# Side-chain replacements in a minibinder against a DUF6894 protein

The target was a DUF6894 domain-containing protein from Sphingobium sp. ba1.

Target sequence: MPRYHLNLFNSADTYDEDGRDFEDLAAAKEEAIRSSRDLMAEHVKAGEPIDLGHRIEVADDEGKVLATIDFRELITITDSKAAAA

Starting minibinder: SEEIKEAVRDIFRQINEAGDDIEKIEKAANELLKLLKISPLSPAQIEKKEDELKYYLELFKKSGSEEFAKELKKYMGDVLSEIYFFAVIKERQ

The two are predicted to dock like this:
Amino acid sequence: MPRYHLNLFNSADTYDEDGRDFEDLAAAKEEAIRSSRDLMAEHVKAGEPIDLGHRIEVADDEGKVLATIDFRELITITDSKAAAA
Amino acid sequence: SEEIKEAVRDIFRQINEAGDDIEKIEKAANELLKLLKISPLSPAQIEKKEDELKYYLELFKKSGSEEFAKELKKYMGDVLSEIYFFAVIKERQ
């Protein structure tokens, strides 16, 4: 199984140094999305802010970035009272 | 890893409840330092985050300022997010 590194970029910036095996890139992206949403849900539960500027980079063993997943892309917030400008 | 995820949740709650209280923020920071030691992060990442957390904590303790409290709590939240994210990923392997 190919190995991918799911690197989370926030003020702490932690690289997934060992990497993780996935069937393919789509599977790695799916996990990154799921885990990011789980994390954001925990922020909501705790009353802590969600920073939409955070992102995941999915990279191969050579460090080539194969996909970027921005936190702002993973949630949709609507306001039923907001007027279209 | 449920233990790690629950510890993350607990420290998030401590940060949210602490406001600008120096003693409560320091308590949460010390618990985060303990959690880092058993976290799924690499030894190099653990050391880097411990050093940075201790630095932010000392700045806050010296000043007591609301601005340093905000900076420290933001950094703590980001470290907790890293620990949680990698704990979730590790479970799925």
């Amino acid at each position: 199984m190919p190995r991918y590194h799911l690197n989370l970029f926030n003020s702490a910036d932690t690289y997934d140094e060992d990497g993780r095996d996935f069937e393919d890139l789509a599977a790695a992206k799916e996990e990154a999305i799921r885990s990011s949403r789980d994390l954001m849900a925990e922020h909501v539960k705790a009353g802590e802010p969600i920073d939409l500027g955070h992102r995941i980079e999915v990279a191969d063993d050579e460090g080539k970035v194969l996909a970027t997943i921005d936190f702002r892309e993973l949630i949709t917030i609507t306001d039923s009272k907001a007027a279209a400008a | 890893s449920e233990e790690i995820k629950e510890a993350v949740r607990d420290i998030f709650r401590q940060i949210n409840e602490a406001g600008d209280d120096i003693e409560k923020i320091e308590k949460a920071a010390n618990e985060l330092l303990k959690l880092l030691k058993i976290s799924p992060l690499s030894p190099a990442q653990i050391e880097k985050k411990e050093d940075e957390l201790k630095y932010y904590l000392e700045l806050f303790k010296k000043s007591g300022s609301e601005e340093f409290a905000k900076e420290l709590k933001k950094y703590m939240g980001d470290v907790l997010s890293e620990i949680y994210f990698f704990a979730v990923i590790k479970e799925r392997q």

All structures and effects on binding described here were computed, and none was tested experimentally.

## 1. Q45->Y + K49->R

Q45->Y + K49->R, both in binder helix 3, was predicted to be neutral, so the starting design remained the baseline. Tyrosine lay against target loop residues T14, Y15 and E17, which glutamine had only grazed, and hydrogen-bonded to the Y15 backbone. Arginine kept lysine's bonds to target A12 and T14 and added the D13 backbone. Binder E82 meanwhile lost bonds to the same loop, perhaps cancelling these gains.

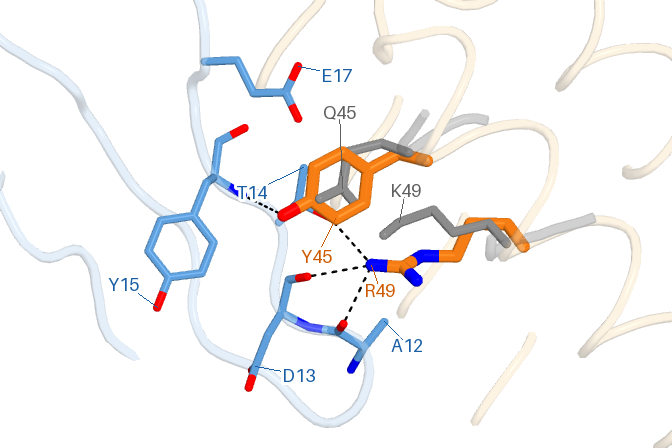
Q45->Y + K49->R beside target A12 to Y15 and E17, with old side chains gray, new ones orange and target residues blue. Here and below, any dashes link polar atoms that lie close in one sampled model; the text follows the consensus of the predictions, so the two can differ.

## 2. Q45->L + R92->K

Q45->L + R92->K made no appreciable difference to predicted binding and was not kept. Leucine, like glutamine, only brushed the target loop. Near the end of binder helix 4, lysine rested against target R20 instead of E31 and R34, but preserved the salt bridge to E31 and stayed near the like-charged R34. Either positive side chain seemed adequate.

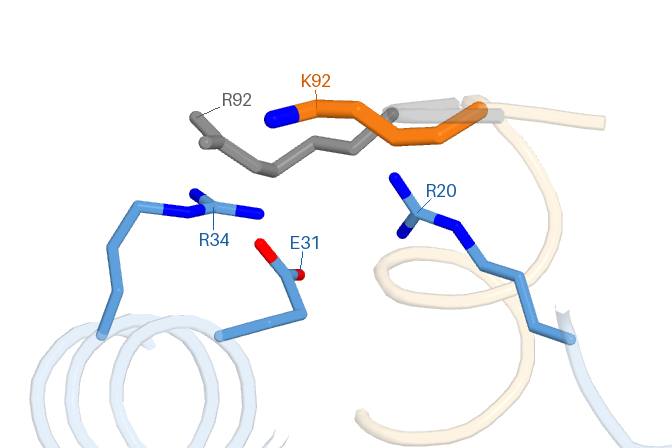
R92->K with target R20, E31 and R34.

## 3. S81->D

S81->D, in binder helix 4, came out level with the baseline and was set aside. Aspartate reproduced serine's contact with target L39 and its hydrogen bond to H43. Both side chains are short and carry an oxygen able to accept a hydrogen bond, which may explain the tolerance.

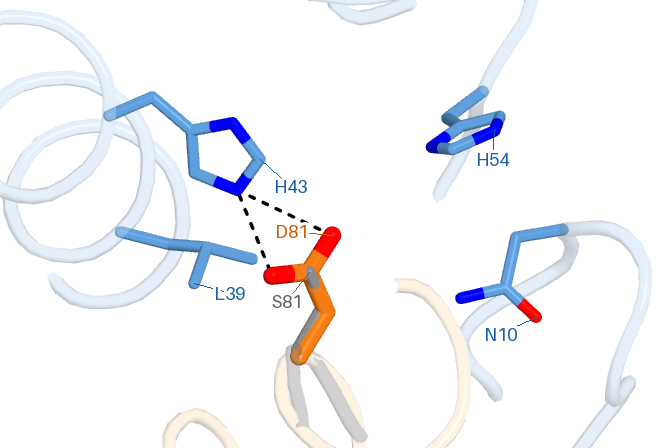
S81->D with target N10, L39, H43 and H54.

## 4. D78->K + Q93->E

D78->K + Q93->E was predicted to weaken binding greatly and was rejected. From helix 4, D78 had nestled against target N10 and S11, hydrogen-bonding through both side chain and backbone. The long, positive lysine retained only a bond to S11. At the binder's C terminus, glutamate largely lost glutamine's contact with target R20. Disruption at the loop was a plausible cause, although the pair could not be separated.

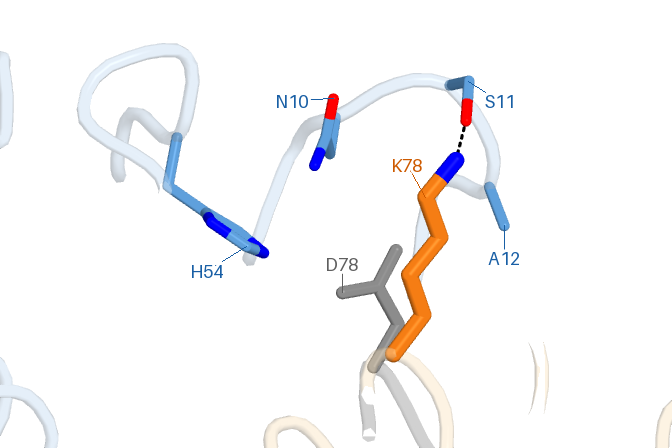
D78->K with target N10, S11, A12 and H54.

## 5. Y84->K + Q93->Y

Y84->K + Q93->Y came out behind in the prediction, and the baseline stood. Y84, in helix 4, had covered D38, L39 and E42 on a target helix and hydrogen-bonded to D38. Lysine lost D38 despite its complementary charge. Y93 added contact with target F22 and a hydrogen bond to E31. A broad ring may have suited position 84 better than a flexible chain, but either replacement could have been responsible.

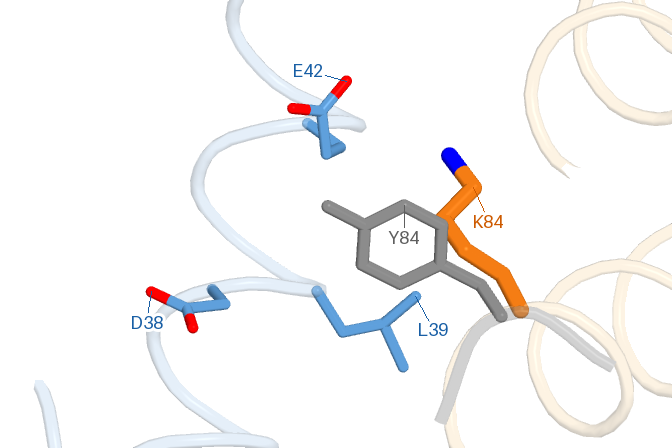
Y84->K with target D38, L39 and E42.

## 6. R9->K

R9->K, in binder helix 1, was predicted to be neutral and was not carried forward. Lysine lay against target E42 and formed a salt bridge with it, just as arginine had. The charge apparently mattered more than the group carrying it.

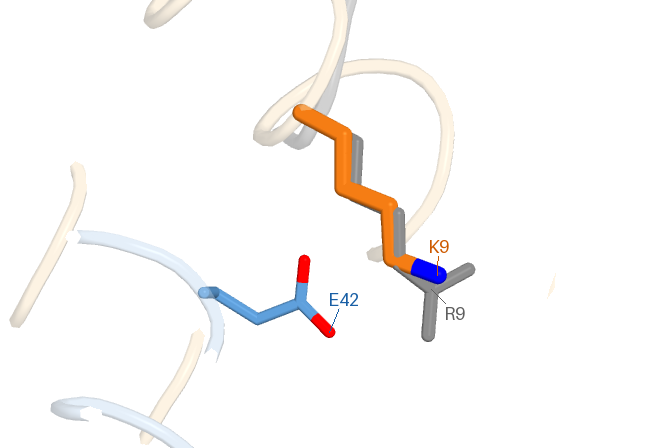
R9->K beside target E42.

## 7. R9->I

R9->I was predicted to be deleterious and was discarded. Isoleucine still touched target E42 but could not form the salt bridge. Hydrogen bonds from binder N16 to target G47 and E48, and from binder Y84 to target D38, also disappeared. Together with the lysine result, this suggested that a positive charge helped hold helix 1 in place.

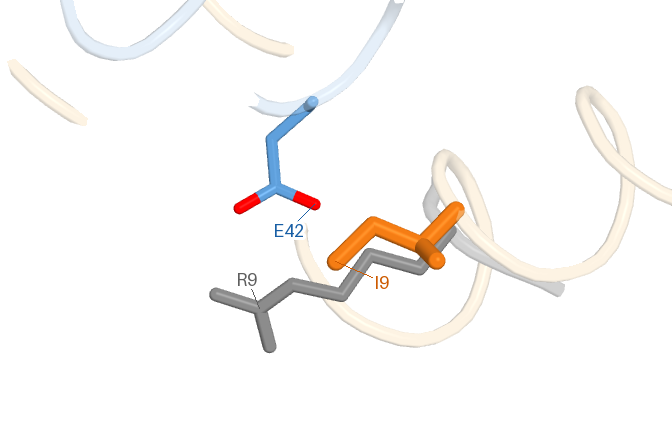
R9->I beside target E42.

## 8. D78->S

D78->S fell far behind in the prediction and was dropped. The complex could not be modelled reliably, so no new contacts could be read. Serine is shorter than aspartate and uncharged, and probably could not sustain the bonding around target N10 and S11. This step showed that changing D78 alone could bring a large predicted loss.

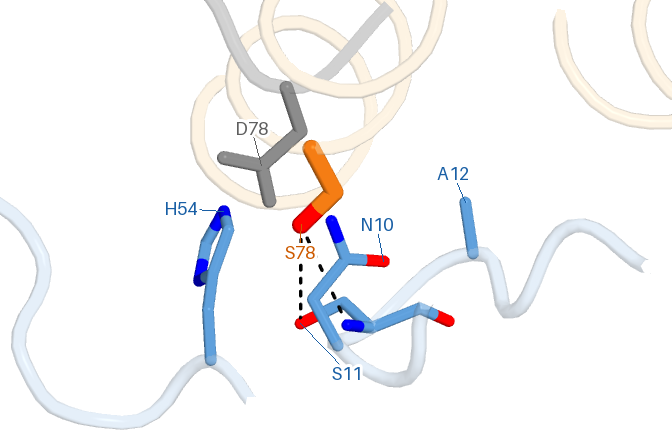
D78->S with target N10, S11, A12 and H54.

## 9. Y75->F

Y75->F, in helix 4, was predicted to weaken binding, so tyrosine stayed. Both rings rested on target A12, and the deleted hydroxyl had made no evident hydrogen bond to the target. Binder N16 lost its bonds to target G47 and E48, hinting at a shift in position, but the local contacts did not explain the result.

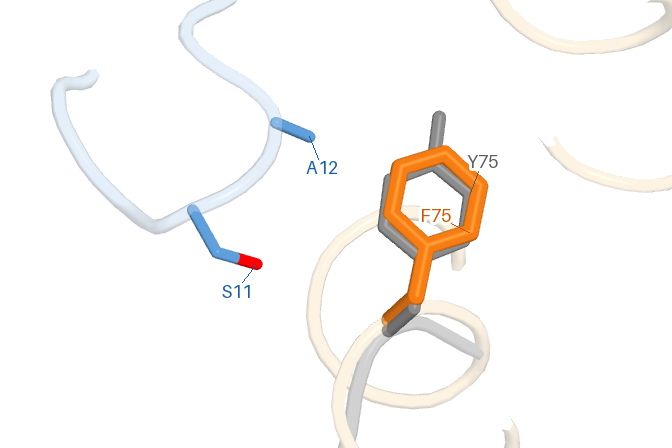
Y75->F with target S11 and A12.

## 10. K70->A

K70->A left predicted binding essentially unchanged and was not adopted. Neither lysine nor alanine at this helix 4 position made lasting contact with the target, so shortening the side chain removed nothing from the interface.

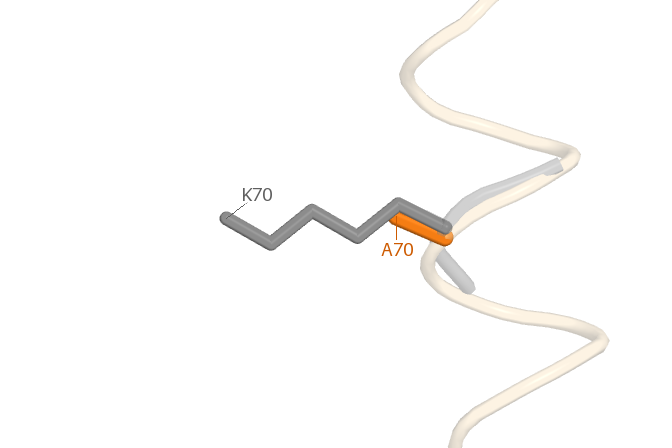
K70->A, with no target residue near enough to draw.

## 11. S81->K

S81->K was predicted to be strongly deleterious and was rejected. No dependable binding arrangement emerged. Serine and aspartate had both fitted beside target L39 and bonded to H43. Lysine may have been too long for that space, and its ammonium group cannot accept a hydrogen bond.

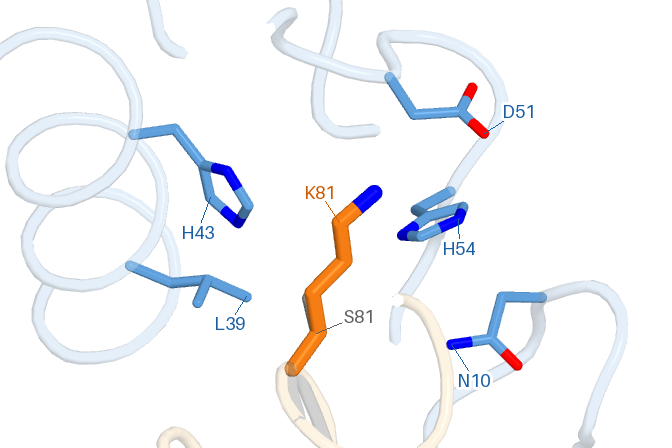
S81->K with target N10, L39, H43, D51 and H54.

## 12. Y84->F + F85->I

Y84->F + F85->I came out ahead in the prediction and became the baseline. F84 still covered target D38, L39 and E42, though without the hydrogen bond to D38. Next door in helix 4, F85 had contacted target L6, L8, S35 and I56, whereas isoleucine touched L8, S35 and L39. The smaller, branched side chain may have sat more comfortably in this largely hydrophobic patch between strand and helix. Binder Q45 and K49 also gained contacts with the target loop. Neither replacement could be credited alone.

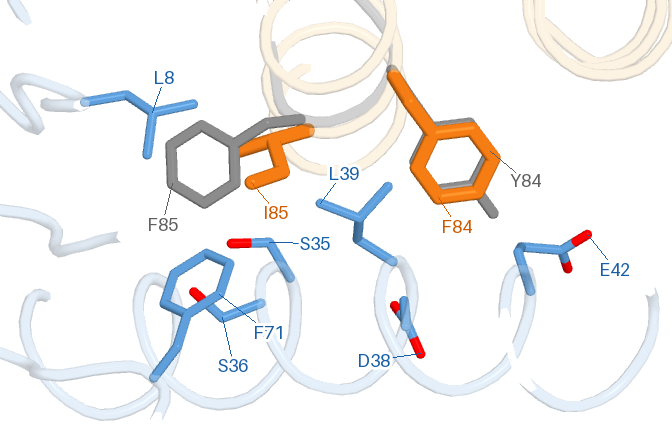
Y84->F + F85->I with target L8, S35, D38, L39 and E42.

## 13. F12->K + K74->F

F12->K + K74->F was neutral in the prediction, leaving the baseline as it was. In helix 1, lysine exchanged the ring's contact with target H43 for a hydrogen bond and also reached E48. In helix 4, F74 gave up a salt bridge to target D51 and leaned on S11. The changes may have offset each other, or each may have mattered little.

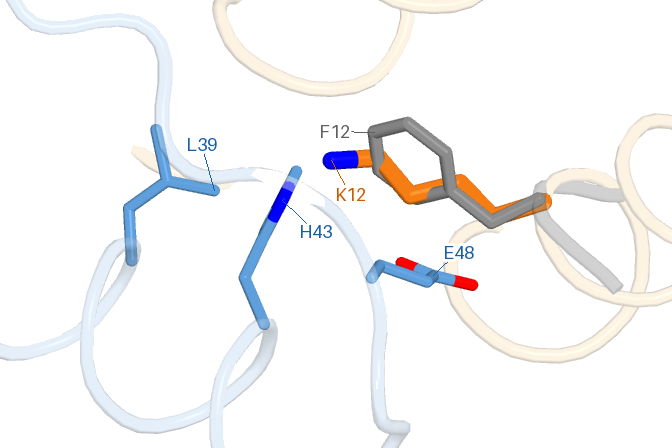
F12->K with target L39, H43 and E48.

## 14. I89->Y

I89->Y was predicted to weaken binding sharply and was discarded. Isoleucine, late in helix 4, had sat among target R20, E31 and S35. Tyrosine lost S35 but reached L6, D16 and F22, with hydrogen bonds to D16 and, through its backbone, R20. The extra contacts did not account for the loss. One possibility was that accommodating the bulky ring strained the fit.

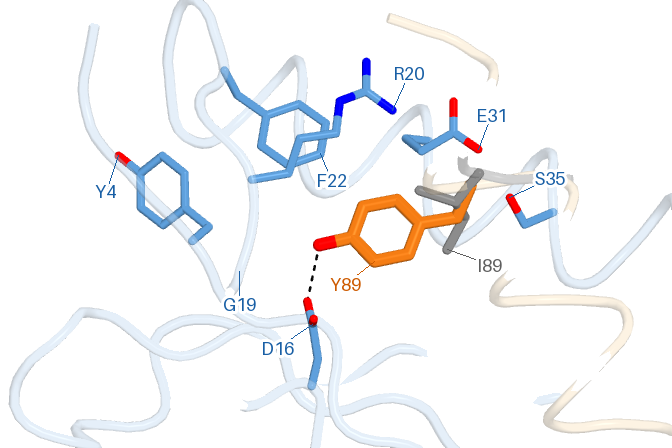
I89->Y with target D16, R20, F22, E31 and S35.

## 15. Q45->N + F86->Y

Q45->N + F86->Y was predicted to strengthen binding greatly, and the pair became the new baseline. Asparagine stayed against target T14 and traded glutamine's hydrogen bond to E17 for one to the Y15 backbone. In helix 4, Y86 kept phenylalanine's contacts with target T14 and D16, added L8 and R20, and hydrogen-bonded to the backbone of L6, T14 and D16.

A hydroxyl can both donate and accept hydrogen bonds, which suits a site lined with backbone groups. That made Y86 a plausible source of the gain, although it was never tested without N45.

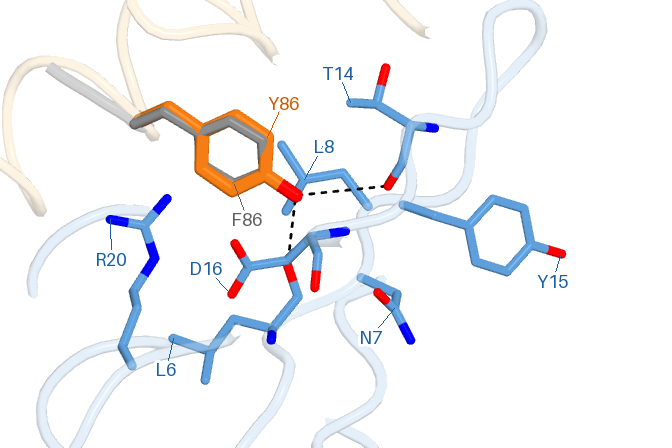
F86->Y with target L6, L8, T14, D16 and R20.

## 16. E82->N

E82->N, in helix 4, was predicted to be beneficial and joined the baseline. Asparagine preserved glutamate's contact with target L8 and T14 and its hydrogen bonds to N10 and T14. It also bonded to the A12 backbone, a partner that binder K49 relinquished. Unlike a carboxylate, an amide can donate to a backbone carbonyl. Removing a negative charge near an acidic loop may have helped too.

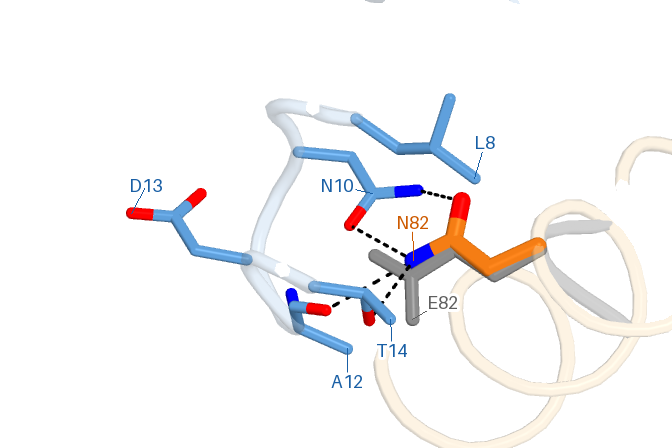
E82->N with target L8, N10, A12, D13 and T14.

## 17. K74->E

K74->E had no clear effect on predicted binding and was not retained. The charge reversal removed the salt bridge to target D51, leaving glutamate in only faint contact with S11. As step 13 had hinted, this bridge seemed dispensable.

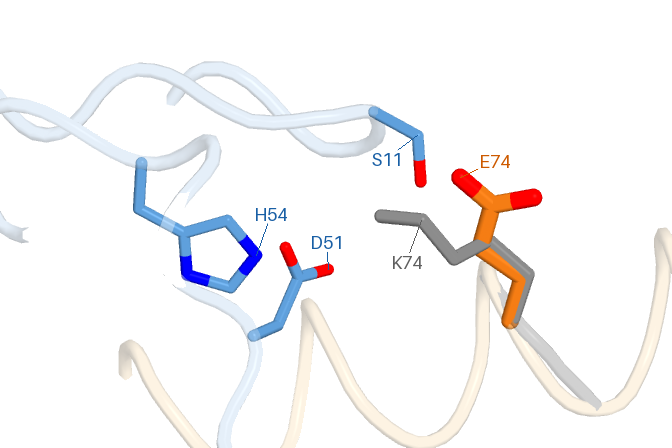
K74->E with target S11, D51 and H54.

## 18. F12->Y + R13->H

F12->Y + R13->H, both in helix 1, came out even in the prediction, and the baseline held. Tyrosine kept the contact with target H43 and extended to E48, while histidine skimmed E48 as arginine had. Here the added hydroxyl found no hydrogen-bond partner on the target.

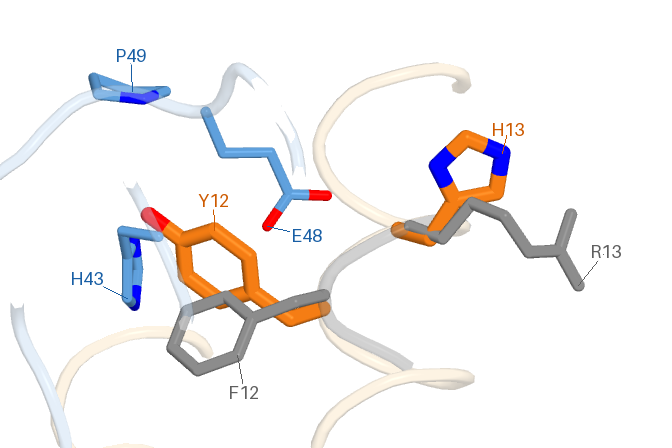
F12->Y + R13->H with target H43, E48 and P49.

## 19. S81->A

S81->A came out far behind in the prediction and was rejected. In this baseline, serine only grazed target L39 and H54, and alanine made no persistent contact. Binder R9 lost its salt bridge to target E42, and binder N16 lost hold of target E48. Such light local contacts did not explain so large an effect, but the serine, aspartate, lysine and alanine results together suggested a preference for a short, polar side chain.

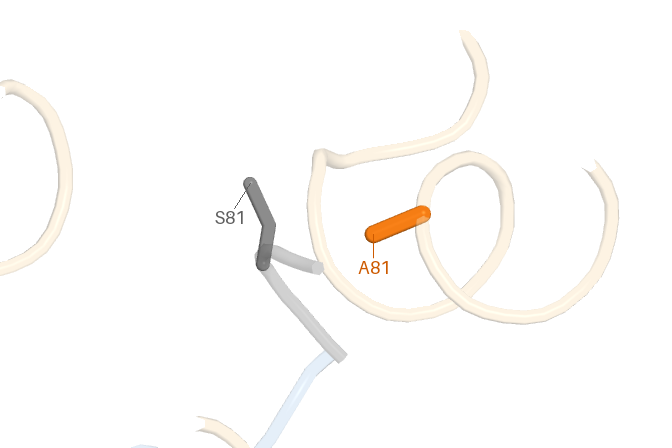
S81->A, with the old binder overlaid on the new pose and no target residue near enough to draw.

## What the predictions favored

The best design was the baseline reached in step 16, carrying Q45->N + E82->N + Y84->F + F85->I + F86->Y. It was predicted to bind far more strongly than the starting design, with a confidently modelled interface.

Final sequence: SEEIKEAVRDIFRQINEAGDDIEKIEKAANELLKLLKISPLSPANIEKKEDELKYYLELFKKSGSEEFAKELKKYMGDVLSNIFIYAVIKERQ

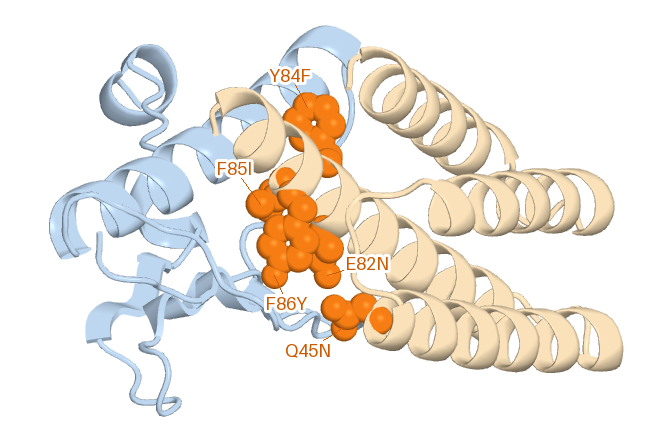
The whole final complex, with the target pale blue, the binder pale orange and side chains that differ from the start as orange spheres.

Binder helix 4 carried most of the interface. Facing the target's N10 to E17 loop and the adjoining strand, the predictions favored precise hydrogen bonding: aspartate at 78, asparagine at 82 and tyrosine at 86, the last tested together with asparagine at 45. Tyrosine was also preferred to phenylalanine at 75, for unclear reasons.

Along the target helix around S35 to E42, they favored nonpolar side chains: phenylalanine at 84 and isoleucine at 85, tested as a pair, and the compact isoleucine at 89. Position 81 did best with serine or, on the starting design, aspartate. A positive charge suited position 9, opposite target E42, and either arginine or lysine served at 92, opposite target E31. Binder positions 12, 13, 70 and 74 appeared tolerant of the replacements tried.

The predictions argued against replacing D78, placing lysine or alanine at 81, enlarging I89 to tyrosine, or removing the charge at 9. Lysine at 84 was also suspect, though tested only in a pair. Throughout, they appeared to favor side chains matched in size and hydrogen-bonding chemistry to their site over those that simply touched more of the target.